User: The target is a type II toxin-antitoxin system RelE/ParE family toxin from Eubacteriales.

Target sequence: MTYKIKYLPLAVQDLNDIARYLSGFYPKTARRVLKEMREKITKLGDTPRMCEVYALDPTYRKLVADQYLVFYHVNENIKVVEIHRVLRGSWNLPQYLE

Starting minibinder: MSKSKRKKKLRKQIEKIAEQFDDAFDDLLEILDEFENGKIRKKEFRRKLDRVLRKYKRLNKKSDRLIKKLND

Here is the predicted structure of the unmutated complex.
Amino acid sequence: MTYKIKYLPLAVQDLNDIARYLSGFYPKTARRVLKEMREKITKLGDTPRMCEVYALDPTYRKLVADQYLVFYHVNENIKVVEIHRVLRGSWNLPQYLE
Amino acid sequence: MSKSKRKKKLRKQIEKIAEQFDDAFDDLLEILDEFENGKIRKKEFRRKLDRVLRKYKRLNKKSDRLIKKLND
């Protein structure tokens, strides 16, 4: 059974901000980076627990996509991978995850 | 309708919403392609991104309502 992917409101805002940032500063790479990110996120549908648990908050799992980290939960009750945040790996992550 | 049949119907509706999350990501990727190739300029690019953001917000509202019903 394949888990479905849901993008939560903050993750959607994160993606929008990333699209604007990359397209403004790195237009040749913007589509490639987000396409590769989408492809990695889609793989979570088949293997939702493939990525490591985030040590600082184990309710999250962490997927690495280029310079970004995708933080997600696995909702087993409804078979959904919930994408909570997409953050730059160089950030002070705890303040963005609450 | 029985509780089991109602849950099965709700899970099917959640699945249809999830397909629309994928479609919204495709829209995002197409907008990036259009901007990179000069088909749209900055103002239209931002407007189209805002439209995708609104689509995601609607999908989240629908998904949240269905999940709430599933939990009774």
């Amino acid at each position: 059974m394949t888990y479905k992917i849901k993008y939560l409101p903050l993750a959607v805002q994160d993606l929008n901000d990333i699209a604007r940032y990359l397209s403004g500063f790195y237009p040749k790479t913007a589509r490639r980076v987000l396409k590769e990110m989408r492809e990695k996120i889609t793989k979570l549908g088949d293997t939702p627990r493939m990525c490591e648990v985030y040590a600082l908050d184990p309710t999250y799992r962490k997927l690495v996509a280029d310079q970004y980290l995708v933080f997600y939960h696995v909702n087993e009750n409804i078979k959904v991978v919930e994408i909570h945040r997409v953050l730059r790996g160089s950030w002070n992550l705890p303040q963005y995850l609450e | 309708m029985s509780k089991s049949k109602r849950k099965k119907k709700l899970r099917k509706q959640i699945e249809k919403i999830a397909e629309q999350f994928d479609d919204a990501f495709d829209d995002l990727l197409e907008i990036l392609d259009e901007f990179e190739n000069g088909k749209i300029r900055k103002k239209e690019f931002r407007r189209k991104l805002d439209r995708v953001l609104r689509k995601y917000k609607r999908l989240n509202k629908k998904s949240d309502r269905l999940i709430k019903k599933l939990n009774d």

All structures and binding effects here are model predictions, so experiments might show something different.

Binder D33 forms a salt bridge with target R31, F45 rests on target S23, and D50 and N71 make little contact. Would D33->N + F45->W + D50->A + N71->F give a stronger or weaker binder?

Advisor: Much weaker, by prediction. Binder W45 and F71 add contacts, but N33 trades the salt bridge for a hydrogen bond, and L32 and L49 lose packing against target A19. Those losses may outweigh the gains. The starting design remains the baseline, which changes only if a mutant beats it.

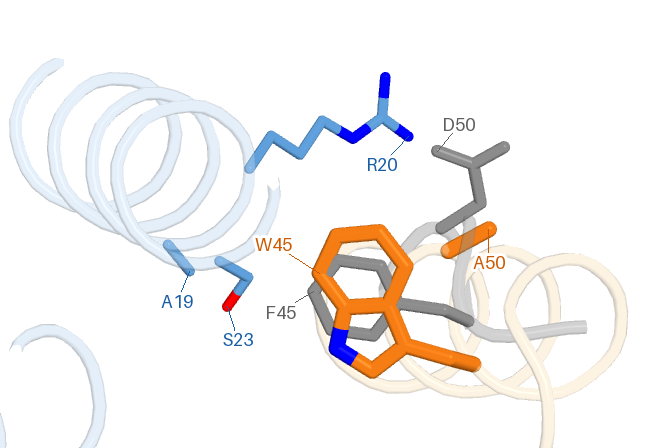
F45->W + D50->A beside target A19, R20 and S23, with old side chains gray, new ones orange and target residues blue. Each close-up shows one of several predicted models, with close polar atoms joined by dashes; some don't hold up in repeat predictions, and the text doesn't count them.

User: Binder F25 sits against target Y7, L15 and R38, and L49 against target N16, A19 and R20. Does F25->W + L49->M send binding up, down or flat?

Advisor: Down, in the model. W25 hydrogen-bonds to target Y7, but M49 leaves target A19 and R20, and binder F21, L32 and Y56 lose contacts. The larger ring may disturb neighbouring packing.

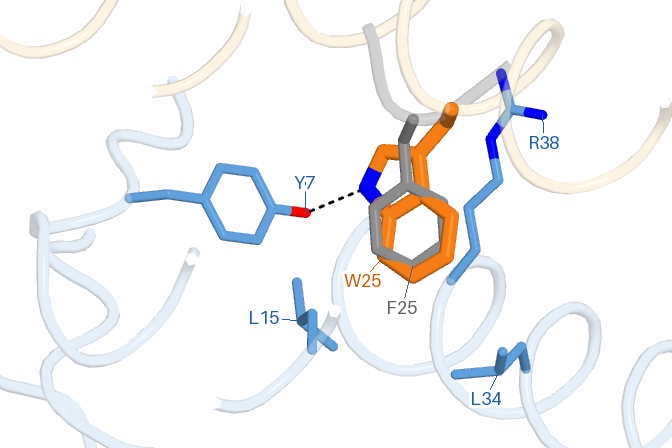
F25->W among target Y7, L15, L34 and R38.

User: Binder L32 touches target A19, R31 and L34, and E36 touches target P27 and K28. Would L32->P + E36->Q be an upgrade?

Advisor: No, a predicted downgrade. Q36 keeps its partners, while P32 only grazes the target. Proline probably fills the space poorly and strains the first helix.

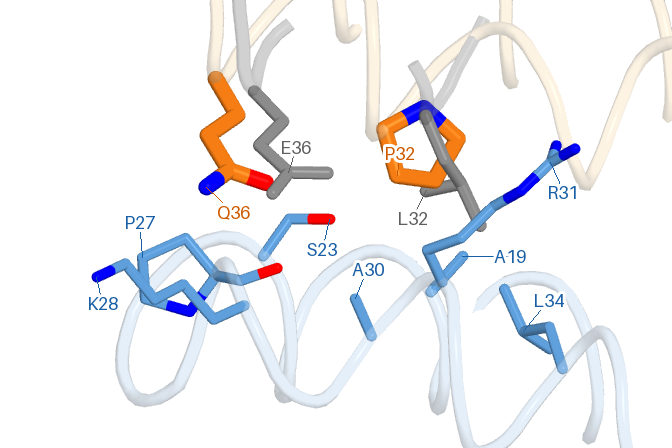
L32->P + E36->Q near target A19, P27, K28, R31 and L34.

User: Binder A18, D33 and F35 meet target K4, R31 and S23, respectively, and N60 hydrogen-bonds to the target Y7 backbone. Stronger or weaker with A18->M + D33->V + F35->T + N60->Q?

Advisor: Far weaker, as modelled. M18 gains packing, but V33 loses the salt bridge, T35 hardly reaches the target and Q60 misses the backbone bond. The lost polar pairings plausibly contribute.

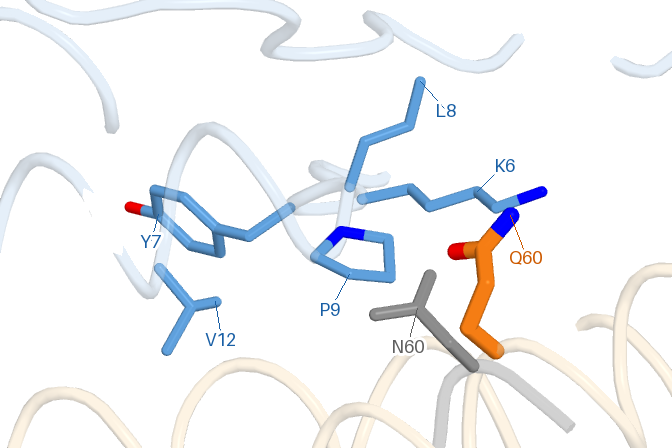
N60->Q beside target Y7, P9 and V12.

User: Binder D26 pairs with target R38, L29 and L32 share target L34, and D50 is peripheral. Up, down or flat for D26->F + L29->Y + L32->R + D50->P?

Advisor: Sharply down in the prediction, with no reliable placement on the target. Contacts cannot explain this, though charge in a nonpolar patch and proline in the second helix are suspects.

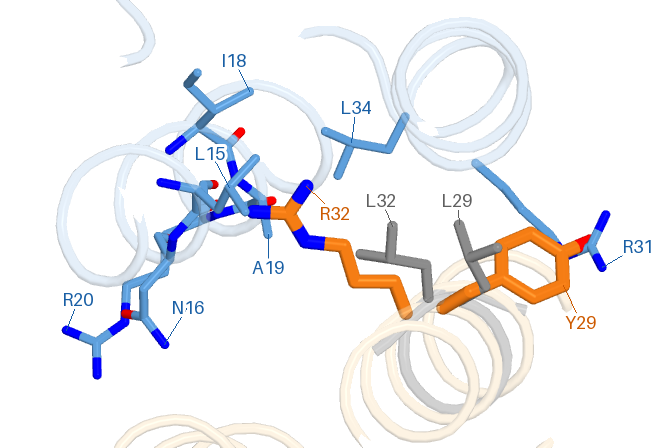
L29->Y + L32->R laid onto the baseline's pose, near target L15, A19, R31 and L34.

User: Binder F25 and N60 contact target Y7, while D26 and D64 pair with target R38 and K6. Suppose we swap in F25->Y + D26->A + N60->L + D64->N. An upgrade?

Advisor: No, a computed downgrade. Y25 hydrogen-bonds to the target L34 backbone and L60 adds packing, but both salt bridges and the bond to target Y7 disappear. The binder shifts, perhaps because those links hold it in register.

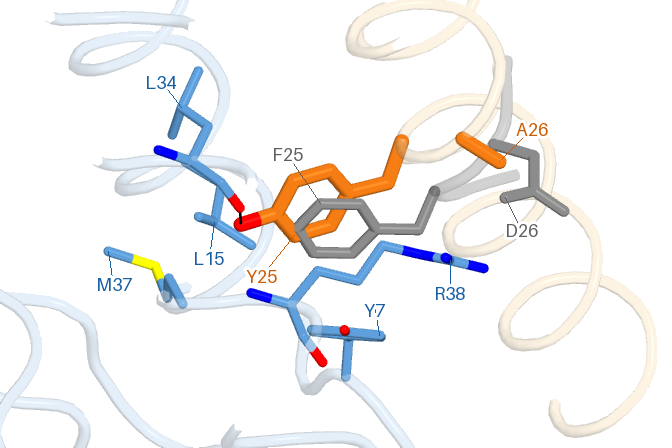
F25->Y + D26->A near target Y7, L15, L34 and R38.

User: Binder E15 and A18 lie against target K4, F25 against target L15, and L49 against target A19. Is E15->W + A18->P + F25->H + L49->A stronger or weaker?

Advisor: Much weaker is the prediction, and the bound arrangement is uncertain. A helix-breaking proline and reduced hydrophobic surface could both contribute.

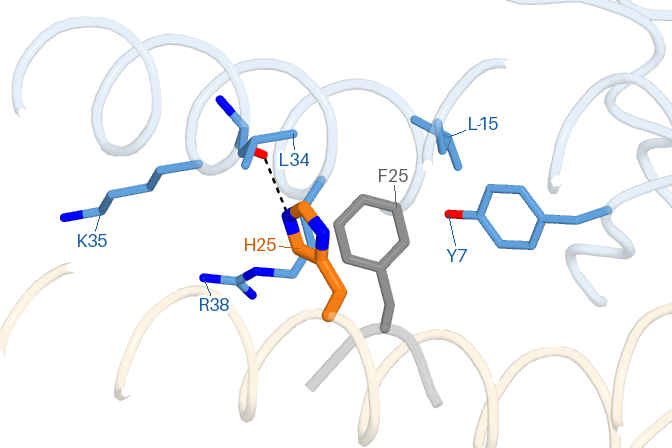
F25->H amid target Y7, L15, L34, K35 and R38.

User: Binder F25, L29, L32 and L53 cover a patch including target V12, L15 and L34. Which way does binding go with F25->E + L29->D + L32->T + L53->W?

Advisor: Far down, according to the model, which finds no convincing pose. Burying two carboxylates against nonpolar side chains is probably costly.

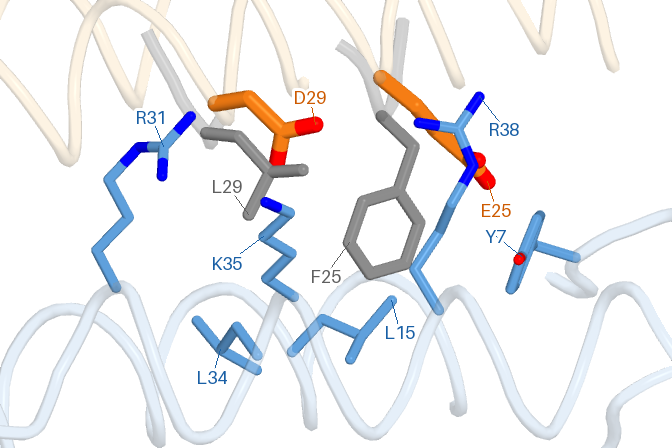
F25->E + L29->D overlaid on the baseline's pose, beside target Y7, L15, L34 and R38.

User: Take binder F25, on target Y7 and L15, and L49, on target A19 and R20. Would F25->H + L49->F improve binding?

Advisor: No, a large predicted downgrade, without a trustworthy complex to inspect. Histidine may be too polar or phenylalanine too bulky; the pair cannot separate these explanations.

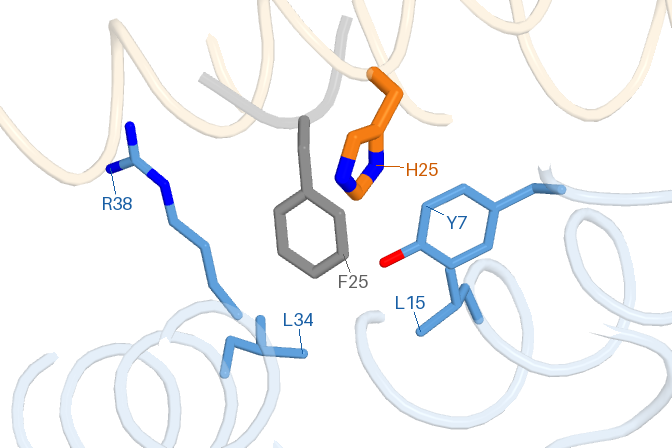
F25->H with target Y7, L15, L34 and R38.

User: Binder D22 contacts target R38, L32 target R31, Y56 target Y7 and V12, and I67 target I78. Stronger or weaker after D22->L + L32->M + Y56->F + I67->T?

Advisor: Predicted to be far weaker. L22 loses a hydrogen bond to target R38, M32 exchanges target R31 for A30, and binder S63 loses its bond to target K6. F56 and T67 keep their partners. These modest changes do not fully explain the drop.

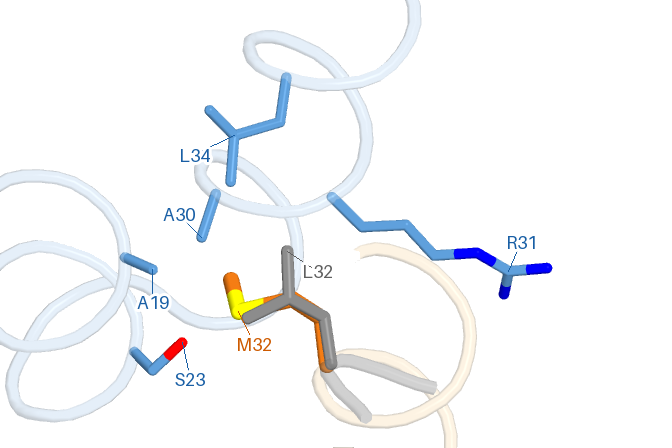
L32->M near target A19, A30, R31 and L34.

User: Binder F21 and F25 share target Y7, D33 pairs with target R31, and F35 touches target S23. Is F21->Q + F25->W + D33->Q + F35->L an upgrade?

Advisor: No, a downgrade in the model. W25 and L35 add contacts, but Q21 makes only glancing contact and Q33 forms no salt bridge. Extra packing apparently fails to compensate.

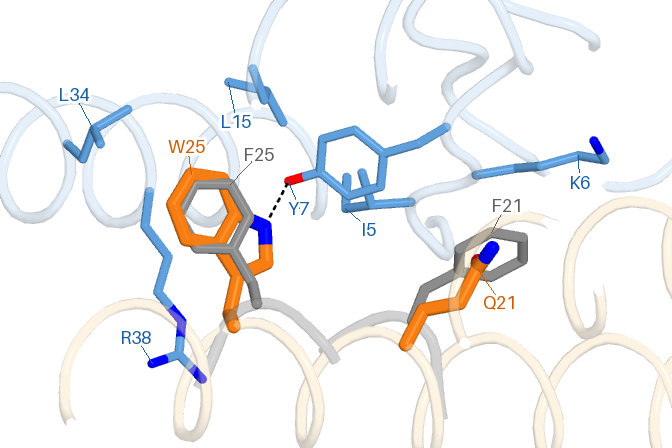
F21->Q + F25->W beside target K6, Y7, L15 and L34.

User: Binder E36 rests on target P27 and K28, and R46 sits near the like-charged target R20. Up, down or flat for E36->R + R46->N?

Advisor: Flat, by prediction. R36 keeps the packing and N46 hydrogen-bonds to target R20. Relieving one repulsion might be offset by placing arginine near target K28.

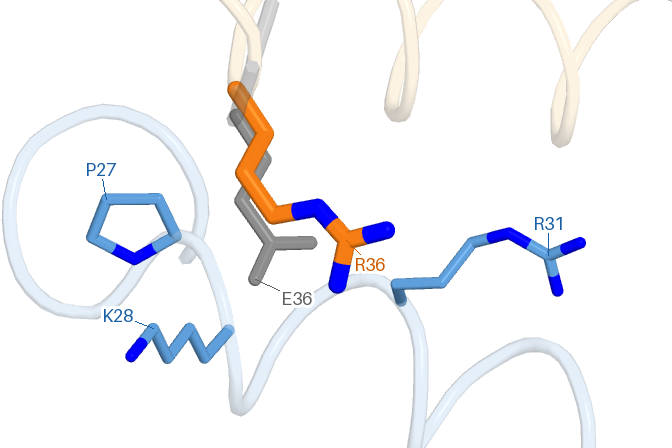
E36->R near target P27, K28 and R31.

User: Late in the second helix, binder D64 pairs with target K6 and L70 touches target I78. Would D64->Q + L70->F bind more strongly or more weakly?

Advisor: More weakly, as computed. Q64 rests on target P9 without the salt bridge, F70 has no lasting contact, and the binder shifts. The mutant containing D64->N also shifts, suggesting that this acid helps position the helix.

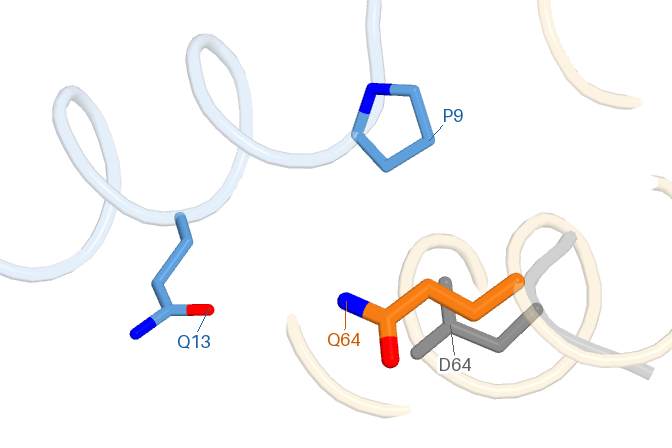
D64->Q near target P9 and Q13, with the old binder laid onto the new pose.

User: Binder S4 has no stable contact, E36 touches target P27 and K28, R46 faces target R20, and S63 hydrogen-bonds to target K6. Would S4->R + E36->A + R46->L + S63->H be an upgrade?

Advisor: Yes, a predicted upgrade, and all four substitutions enter the baseline. A36 and H63 retain their partners, R4 stays off the interface, and L46 lies against target R20. Replacing repulsion with packing along arginine's carbon chain may help, although no substitution is isolated.

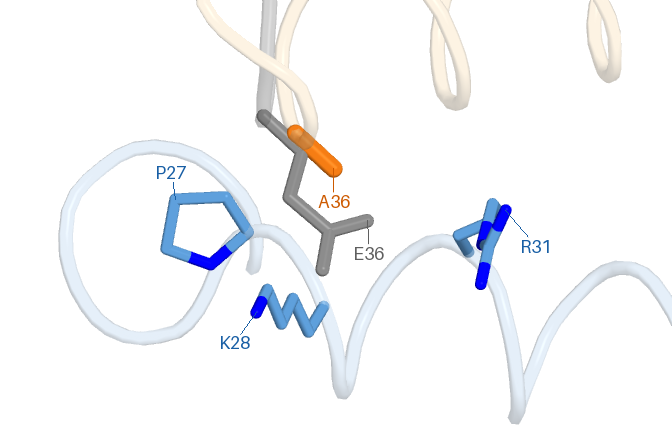
E36->A beside target P27, K28 and R31.

User: Binder D26 forms a salt bridge with target R38, and Y56 sits on target Y7 and V12. Does D26->E + Y56->F move binding up, down or neither?

Advisor: Up, in the prediction, so both join the baseline. E26 keeps the bridge and adds packing against target R38, plausibly through its longer reach. F56 retains both partners, suggesting the hydroxyl is dispensable. It also appears in an earlier, much poorer mutant, so it guarantees no gain.

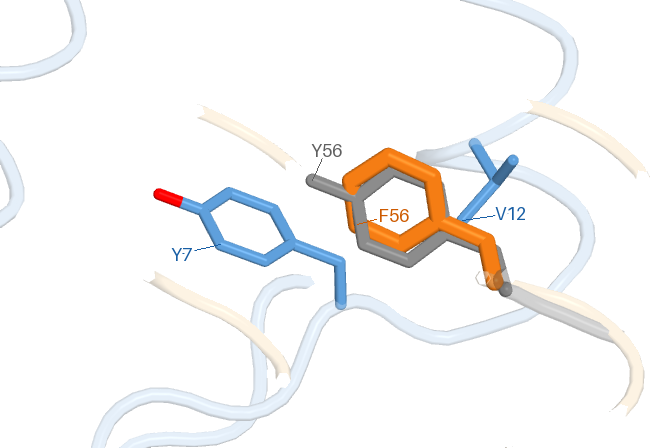
Y56->F against target Y7 and V12.

User: Binder E19 and D33 now form salt bridges with target K4 and R31. Stronger or weaker with E19->D + D33->E?

Advisor: Neither; predicted binding is comparable, and the baseline stays. Both bridges survive, so charge seems to matter more than length here.

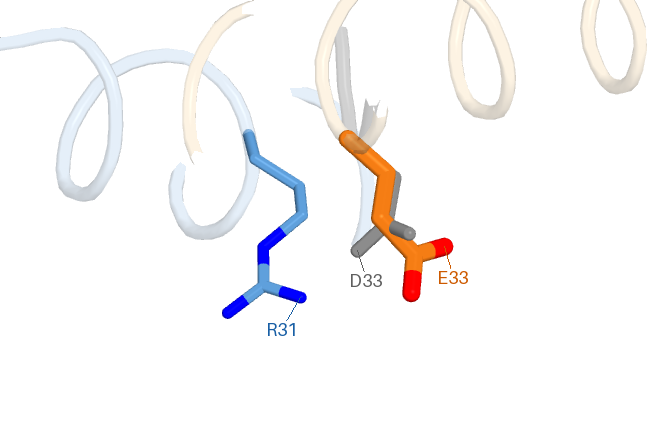
D33->E beside target R31.

User: Binder E15 and E19 both lean on target K4. Up, down or flat for E15->A + E19->D?

Advisor: Flat, as modelled, and neither is kept. A15 scarcely reaches the lysine, but D19 maintains the salt bridge, which may suffice.

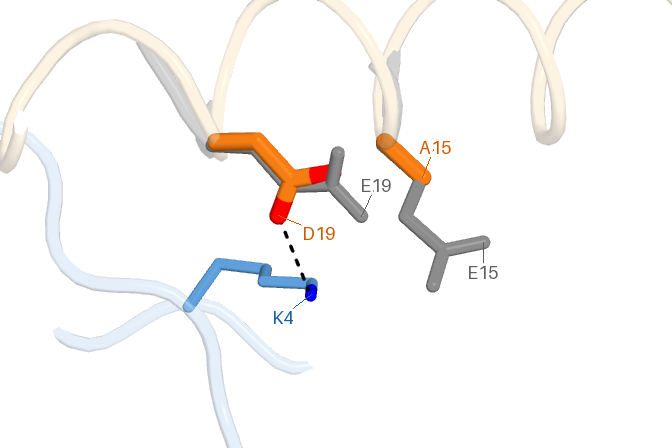
E15->A + E19->D around target K4.

User: Binder A18 touches target K4, and D33 pairs with target R31. Suppose A18->G + D33->E goes in. An upgrade?

Advisor: No, the prediction is more of a wash, leaving the baseline unchanged. E33 preserves the bridge, while G18 gives up a small contact that probably contributes little.

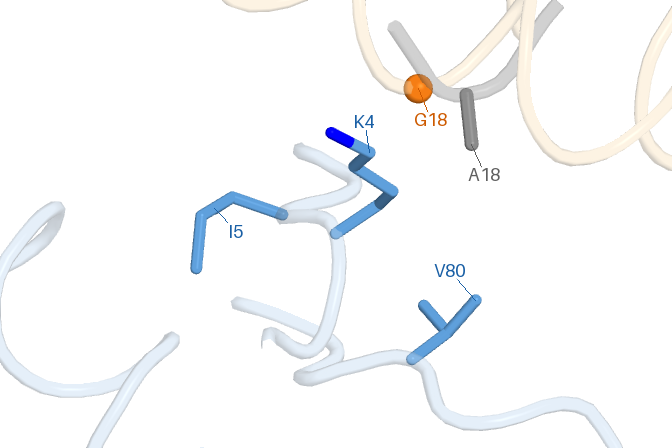
A18->G near target K4, I5 and V80.

User: Binder E19 pairs with target K4, L29 touches target L34, K35 and R38, F35 target S23 and P27, and L46 target R20. Stronger or weaker with E19->Q + L29->F + F35->W + L46->E?

Advisor: Much weaker, the model predicts. F29 adds target R31, but Q19 and E46 disengage, and W35 trades packing for a hydrogen bond to the target S23 backbone. Losses at several sites probably add up.

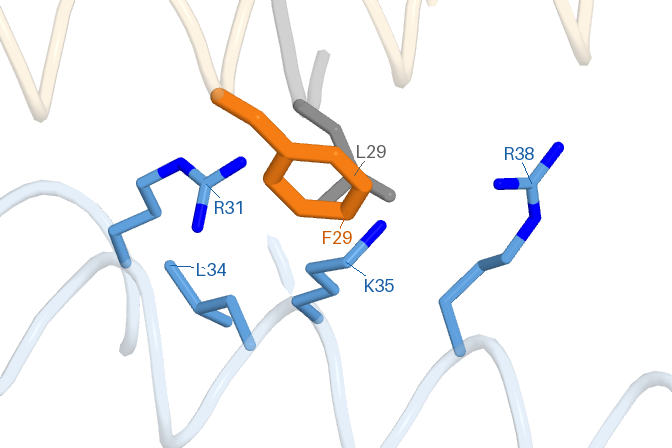
L29->F among target R31, L34, K35 and R38.

User: Which design comes out best overall?

Advisor: The best predicted binder carries S4->R + D26->E + E36->A + R46->L + Y56->F + S63->H, and its interface is modelled with confidence.

Final sequence: MSKRKRKKKLRKQIEKIAEQFDDAFEDLLEILDEFANGKIRKKEFLRKLDRVLRKFKRLNKKHDRLIKKLND

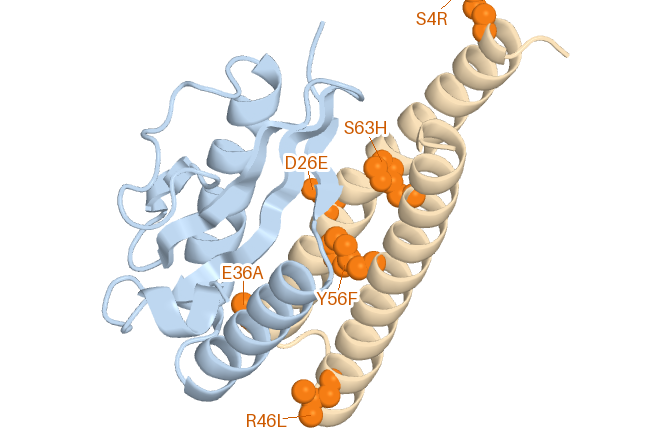
The final complex, with the target pale blue, the binder pale orange and side chains that differ from the start as orange spheres.

User: What does this target want from a binder?

Advisor: The predictions favor a hydrophobic centre with acids around it, though every lesson comes from combined substitutions. Binder F21, F25 and F56 gather around target Y7, while leucines at binder 29, 32, 49 and 53 cover target L34, A19 and V12. Binder F35 and F45 rest on target S23.

Around that centre, they favor acids at binder 19, 22, 26, 33 and 64, facing target K4, R38, R31 and K6. Asparagine suits binder 60, where it bonds to the target backbone, and leucine suits binder 46, beside target R20. Binder 15, 18 and 36 appear to tolerate small residues.

The predictions argue against prolines in the helices, polar or charged replacements in the centre, larger rings at binder 25, and neutralizing the acids that form salt bridges.